Editing a nanobody against a putative Se/S carrier protein

The target was a putative Se/S carrier protein-like domain-containing protein from Actinomycetota, possibly just one domain of it. The site spanned helix, strand and loop residues, mixing hydrophobic side chains with charged ones.

Target sequence: MLGEAGGPTLGVIVFHTTSAAIKADKVLRQTSFATKLVPTPRHLSSDCGLAIRFNWIDKDGVAATLAAQSVEISAIHPLAPKR

Starting nanobody: EVQLQASGGGLVQAGGSLRLSCAASRSSSSFFWQGWYRQAPGKQRELVASIFFIGYKRYPDSVKGRFAISRDNAENTVYLQMNSLKPEDTAVYYCNTEDFDGRDFWGQGTQVTVSS

The two are predicted to dock like this:
Amino acid sequence: MLGEAGGPTLGVIVFHTTSAAIKADKVLRQTSFATKLVPTPRHLSSDCGLAIRFNWIDKDGVAATLAAQSVEISAIHPLAPKR
Amino acid sequence: EVQLQASGGGLVQAGGSLRLSCAASRSSSSFFWQGWYRQAPGKQRELVASIFFIGYKRYPDSVKGRFAISRDNAENTVYLQMNSLKPEDTAVYYCNTEDFDGRDFWGQGTQVTVSS
Repeated sequence: MLGEAGGPTLGVIVFHTTSAAIKADKVLRQTSFATKLVPTPRHLSSDCGLAIRFNWIDKDGVAATLAAQSVEISAIHPLAPKR
Repeated sequence: EVQLQASGGGLVQAGGSLRLSCAASRSSSSFFWQGWYRQAPGKQRELVASIFFIGYKRYPDSVKGRFAISRDNAENTVYLQMNSLKPEDTAVYYCNTEDFDGRDFWGQGTQVTVSS
């Protein structure tokens, strides 16, 4: 059995356009997932300044929800845990 | 450091209107979003309006259609127009902003009281 310490607790979704990010925000606020619009992290270059931060445990649920509503995303990245 | 100064609260009869103002000590271009929260006695603080740097606005269903947020970048001031006020809108209203580094700044509250 693998014990995992220091794995990601947060993730971020980046988008190609601000309209996609806004649609994602509207869709996800209809769910119980804890999500937040944030500035796109600087190390993740993007044409869009909006990203969505979410709890990593919810990754599959968040991704499935956006796919079901035809929200186009650019990528999903884990965020490194804080020290 | 950002200082936020909220004003415009007061006593108003149900069905009436008020406009709240929140003046910031720094340019609006510094902020990822700006908004308003409210808190009634014994209740949790709740978001009532936000405006993002790109102009996207959000409202909870409880105020949608009655409240409108706007921004005057020349005066570094955000406004909350509150129409069709109800007694349940009675609360202390706080302006709040978040910069692009995720830092939160809060203004002093302004009391809004709606009499039936």

Residues are numbered sequentially along each chain, without antibody numbering, and all edits were to the nanobody. The structures and changes in binding described here were computed, and none was measured.

Trial 1. Isoleucine 54 to phenylalanine, tyrosine 56 to glutamate and phenylalanine 100 to leucine were strongly disfavored by the calculation. In CDR2, Ile54 had rested on target Thr18 and Leu50, and Tyr56 on Ile22, Asp25, Lys26 and Leu37. CDR3's Phe100 had covered target Pro39. No reliable complex emerged, so the new contacts were unknown, though glutamate near Asp25 could have been repelled.

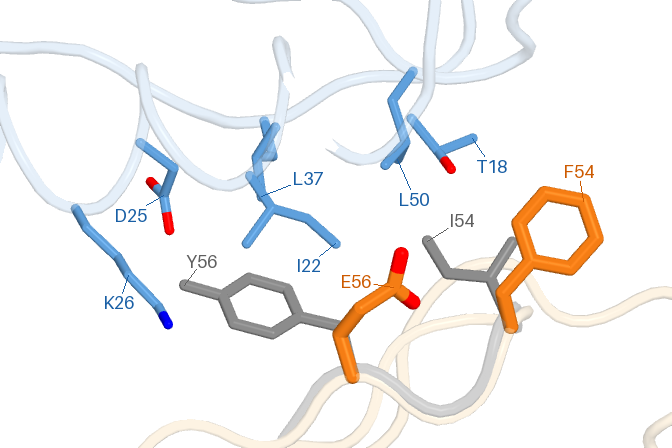
Isoleucine 54 to phenylalanine and tyrosine 56 to glutamate, overlaid on the earlier pose near Thr18, Asp25 and Leu50, with old side chains gray, new ones orange and target residues blue. Each close-up shows one of several predicted models, with close polar atoms joined by dashes; a bond that most other predictions lack is treated as absent in the text.

Trial 2. With phenylalanine 32 to leucine, tyrosine 56 to methionine and glutamate 98 to glutamine, predicted affinity was far lower. CDR1's Phe32 had lain across target Leu37, Val38, Pro39 and Leu50, while Glu98 had formed a salt bridge with target Lys36. Two rings and a charge went at once, and the variant could not be placed confidently.

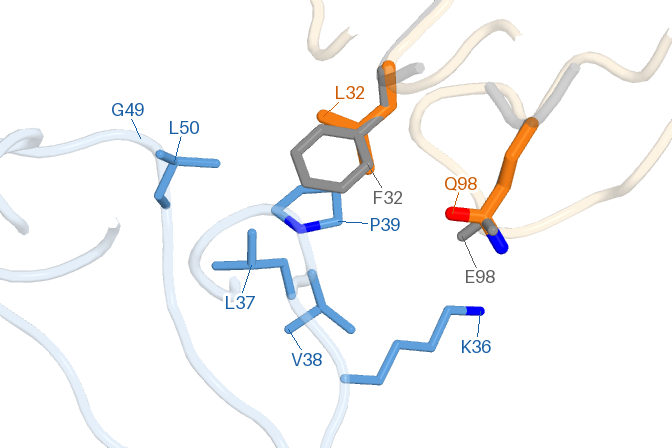
Phenylalanine 32 to leucine and glutamate 98 to glutamine, overlaid on the earlier pose near Lys36, Leu37 and Pro39.

Trial 3. Phenylalanine 52 to tyrosine, isoleucine 54 to valine and arginine 58 to tyrosine were predicted to weaken binding. Tyr52 kept the contact with target Leu37 and added a hydrogen bond to Arg29, but Val54 left Thr18 and only grazed Leu50. Tyr58 still leaned on Arg29 but lacked arginine's salt bridge to Asp25. These losses may have outweighed the new bond.

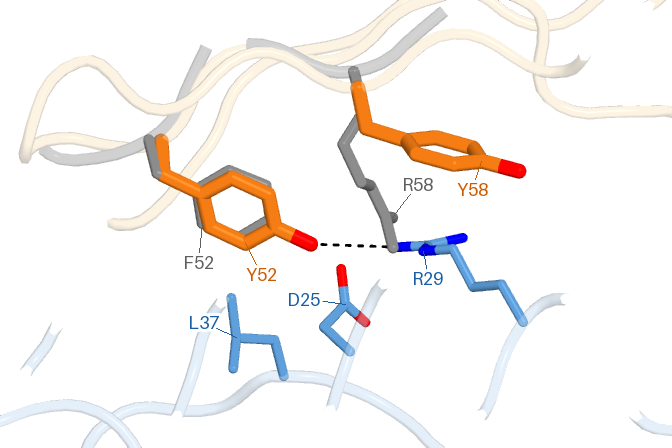
Arginine 58 to tyrosine and phenylalanine 52 to tyrosine, with target Asp25, Arg29 and Leu37.

Trial 4. Tyrosine 56 to aspartate, alone, was predicted to diminish binding sharply. No dependable pose remained. Tyrosine had both packed against the target helix and hydrogen-bonded to its Asp25. A short, negative side chain probably could not fill that space and would have faced a like charge.

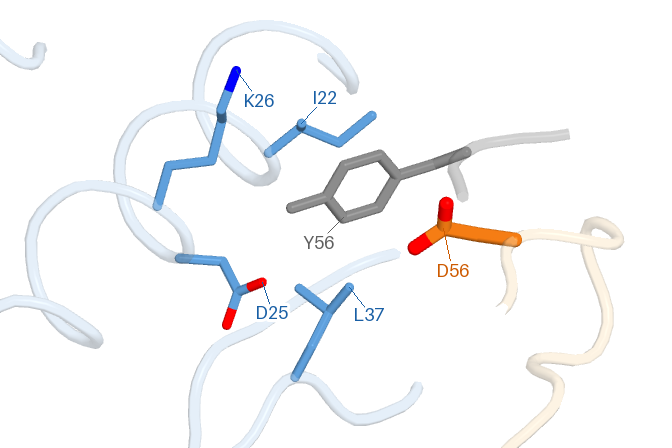
Tyrosine 56 to aspartate, with target Ile22, Asp25, Lys26 and Leu37.

Trial 5. The calculation heavily disfavored tyrosine 56 to asparagine with arginine 58 to lysine. The binding geometry became uncertain. Lysine preserved the charge that had paired with target Asp25, and asparagine could still donate hydrogen bonds, so the missing ring was a plausible cause, though lysine was not cleared.

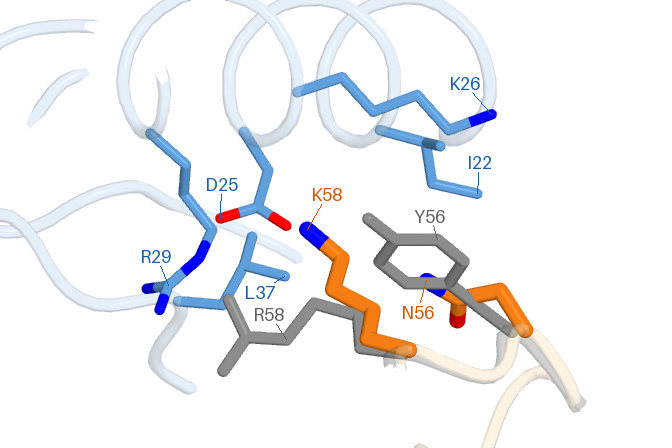
Tyrosine 56 to asparagine and arginine 58 to lysine, overlaid on the earlier pose near Ile22, Asp25 and Arg29.

Trial 6. Isoleucine 54 to glutamine and glutamate 98 to arginine gave much lower predicted affinity. With no trustworthy pose, chemistry offered two suspects: a polar amide where isoleucine had met target Leu50, and a positive charge where glutamate had paired with target Lys36. The starting nanobody remained the best design so far.

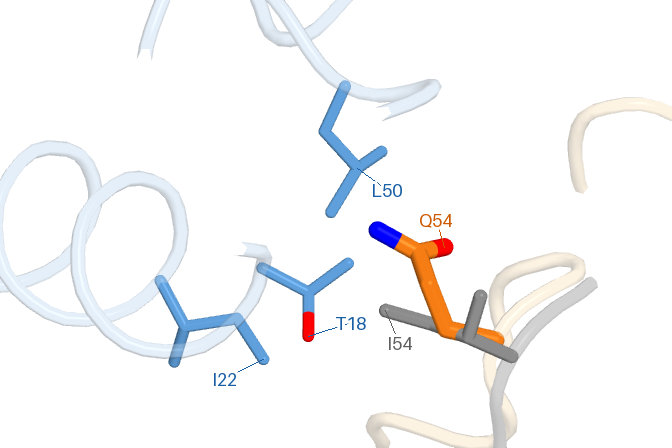
Isoleucine 54 to glutamine, overlaid on the earlier pose near Thr18, Ile22 and Leu50.

Trial 7. Phenylalanine 32 to leucine, glutamate 98 to valine and phenylalanine 100 to tyrosine were predicted to weaken binding greatly. The edits altered both rings touching target Pro39 and removed the partner of Lys36. The model found no convincing placement, and their effects could not be separated.

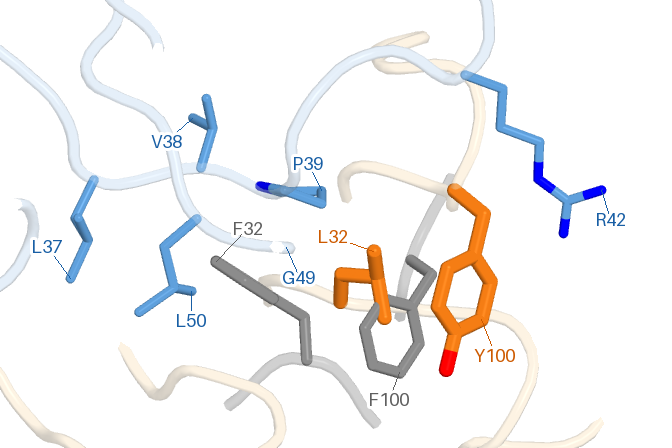
Phenylalanine 32 to leucine and phenylalanine 100 to tyrosine, with target Leu37, Pro39, Arg42 and Leu50.

Trial 8. Phenylalanine 53 to tyrosine and glycine 102 to glutamate were predicted to boost binding substantially. Tyr53 sat on target Leu50 as phenylalanine had. Gly102 had made no lasting contact, whereas Glu102 formed salt bridges with target Lys36 and Arg53 and lay against Val38 and Pro39. That made glutamate the likelier contributor, although it was not tested alone. Both edits were carried forward.

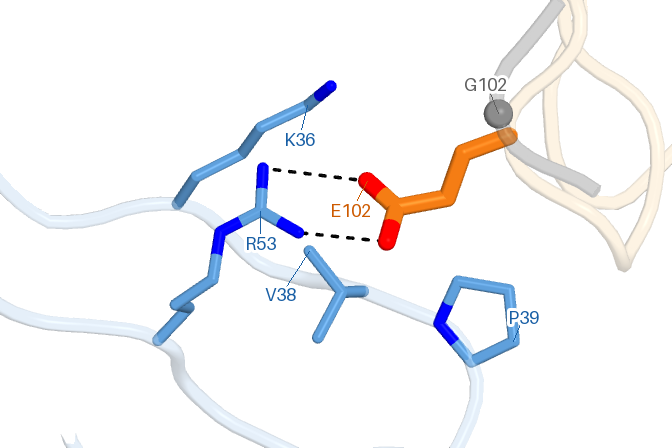
Glycine 102 to glutamate, with target Lys36, Val38, Pro39 and Arg53.

Trial 9. After tyrosine 53 to leucine, arginine 58 to tryptophan and phenylalanine 100 to isoleucine, the modelled interface deteriorated severely. Aliphatic side chains replaced the rings on target Leu50 and Pro39, and a bulky indole replaced the partner of Asp25. Any of these could have spoiled the fit, but no credible pose was available to show which.

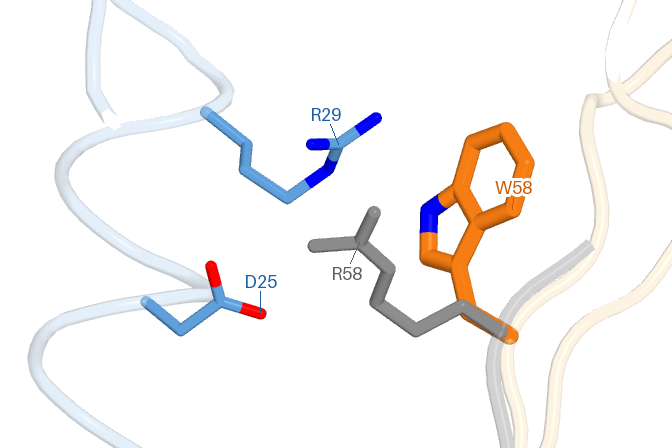
Arginine 58 to tryptophan, overlaid on the earlier pose near Asp25 and Arg29.

Trial 10. Isoleucine 54 to valine, on its own, was favored by the calculation. In the best design so far, Ile54 had touched target Thr18, Ile22 and Leu50, while Val54 touched only Thr18. Reduced contact did not explain the gain, though a smaller side chain may have let the loop settle better. Valine was kept, despite its part in trial 3.

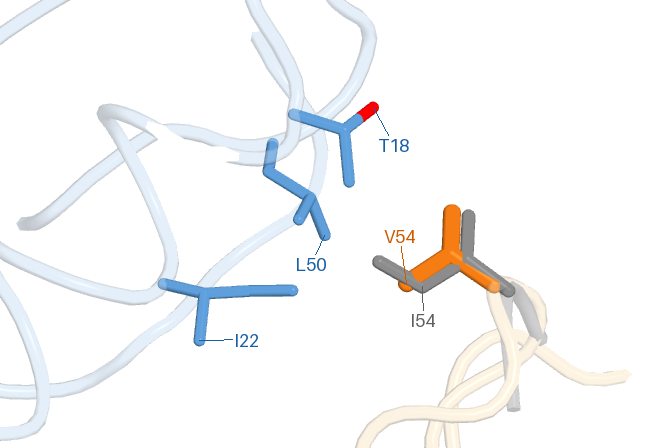
Isoleucine 54 to valine, with target Thr18, Ile22 and Leu50.

Trial 11. Tryptophan 33 to glutamate, phenylalanine 52 to tyrosine and aspartate 104 to glutamine were predicted to strengthen binding. Position 33 had no persistent target contact before or after, Tyr52 stayed on target Leu37, and Gln104 merely brushed Lys36. The nanobody's Arg58 even lost its salt bridge to Asp25. The contacts left the improvement unexplained, and all three edits were retained.

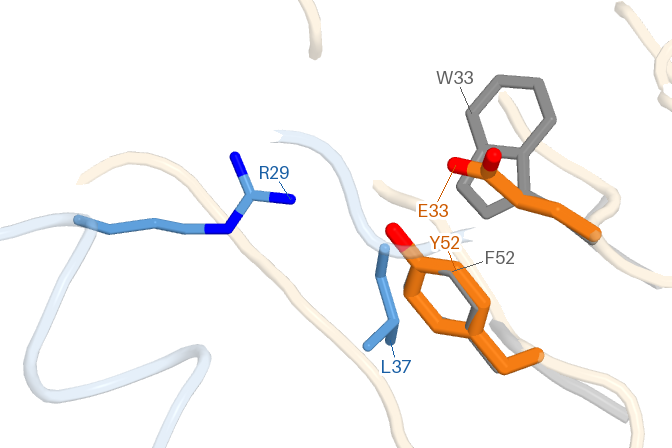
Phenylalanine 52 to tyrosine and tryptophan 33 to glutamate, with target Arg29 and Leu37.

Trial 12. Predicted affinity fell steeply with phenylalanine 32 to lysine and tyrosine 52 to valine. Both rings had packed against target Leu37, and without them no pose was reliable. Lysine's charge probably suited that hydrophobic patch poorly, and valine may have been too short to reach it.

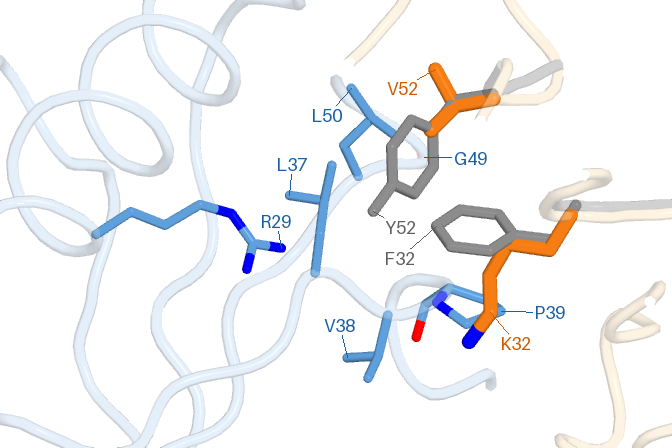
Phenylalanine 32 to lysine and tyrosine 52 to valine, overlaid on the earlier pose near Leu37, Val38, Pro39 and Leu50.

Trial 13. Glutamine 34 to isoleucine, arginine 58 to tyrosine and glutamine 104 to glutamate left predicted affinity about the same. Position 34 stayed clear of the target, and 104 still only skimmed Lys36. Tyr58 rested on target Arg29 without arginine's like charge, and Tyr52 gained a hydrogen bond there, but Glu102 lost its bridge to Lys36. These changes may have cancelled, and the edits were dropped.

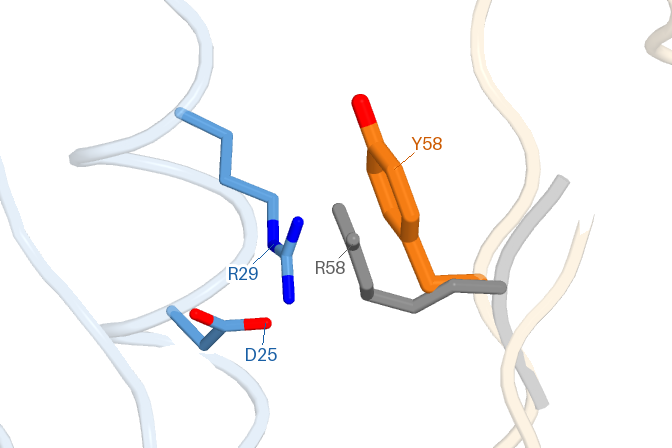
Arginine 58 to tyrosine, with target Asp25 and Arg29.

Trial 14. Phenylalanine 32 to leucine, by itself, was strongly disfavored by the calculation. Leucine still touched target Val38 and Pro39 but no longer reached Leu37 or Leu50, and the nanobody's Glu102 lost its packing on Val38. Hydrophobicity alone was apparently not enough, since spanning this patch seemed to need the broad ring.

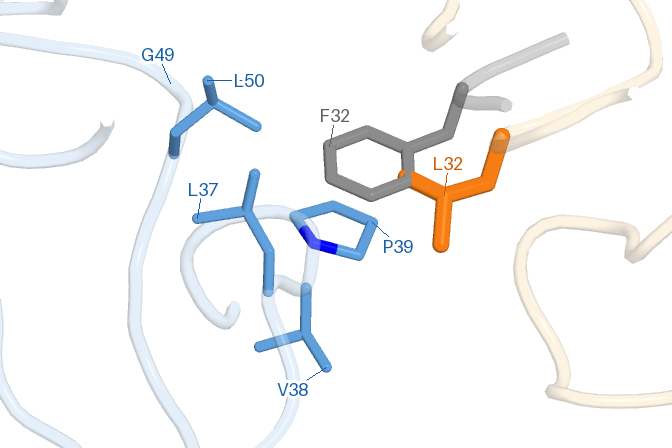
Phenylalanine 32 to leucine, with target Leu37, Val38, Pro39 and Leu50.

Trial 15. Aspartate 101 to threonine made little difference to predicted binding. Asp101 had formed a salt bridge with target Arg42, whereas threonine made no regular contact. The bridge apparently contributed little, perhaps because water competed for both charges. Aspartate stayed.

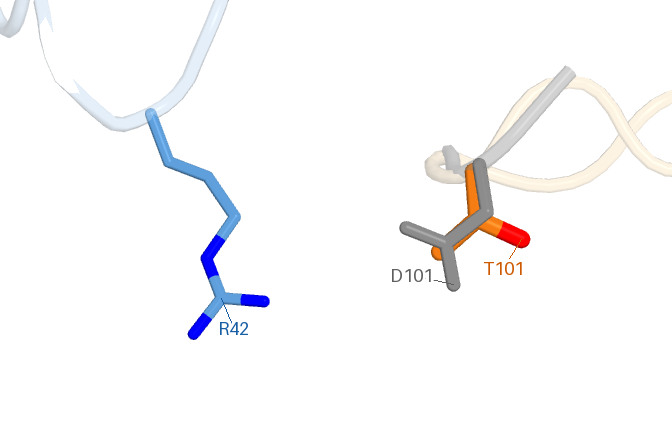
Aspartate 101 to threonine, with target Arg42.

Trial 16. With glutamate 33 to tyrosine and arginine 58 to tyrosine, predicted affinity was essentially unchanged. Position 33 remained out of steady contact. Tyr58 again lay on target Arg29, and Tyr52 again gained its hydrogen bond. Unlike in trial 3, Arg58 had no salt bridge left to lose, which may explain why the swap was tolerated. Neither edit was kept.

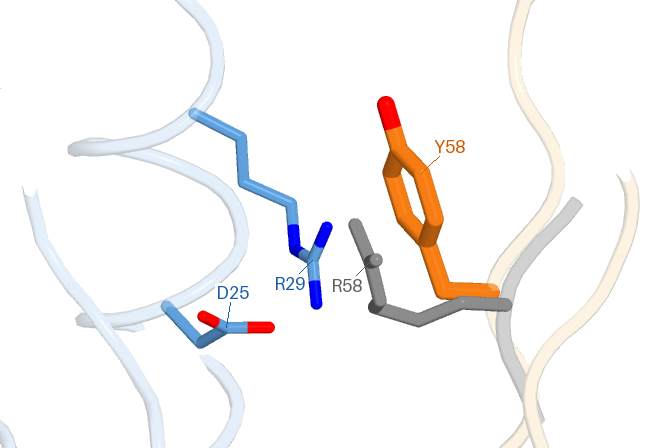
Arginine 58 to tyrosine, with target Asp25 and Arg29.

The best design overall came from trial 11. It carried Glu33, Tyr52, Tyr53, Val54, Glu102 and Gln104, had a confidently modelled interface, and was predicted to bind far more strongly than the start.

Final nanobody: EVQLQASGGGLVQAGGSLRLSCAASRSSSSFFEQGWYRQAPGKQRELVASIYYVGYKRYPDSVKGRFAISRDNAENTVYLQMNSLKPEDTAVYYCNTEDFDERQFWGQGTQVTVSS

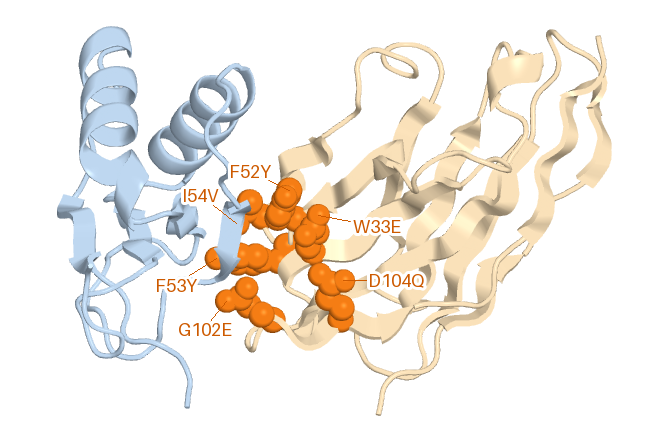
The whole final complex, with the target pale blue, the nanobody pale orange and side chains differing from the start as orange spheres.

For this target, the predictions favored an aromatic core: nanobody Phe32 across the target's patch of Leu37, Val38, Pro39 and Leu50, and Tyr56 against the helix, hydrogen-bonded to Asp25. Rings at binder positions 52, 53 and 100 covered target Leu37, Leu50 and Pro39, though these were only ever changed alongside other edits. Valine was preferred to isoleucine at 54. Beside the core, the favored designs had glutamates at 98 and 102 facing target Lys36, with Glu102 also reaching Arg53. Binder positions 33 and 101 were more forgiving, as was 58 in the later designs.

The predictions argued most clearly against leucine at 32 and aspartate at 56, each of which was very costly alone. Every other variant that gave up either ring, or the negative charge at 98, also fared far worse, though always with several edits at once.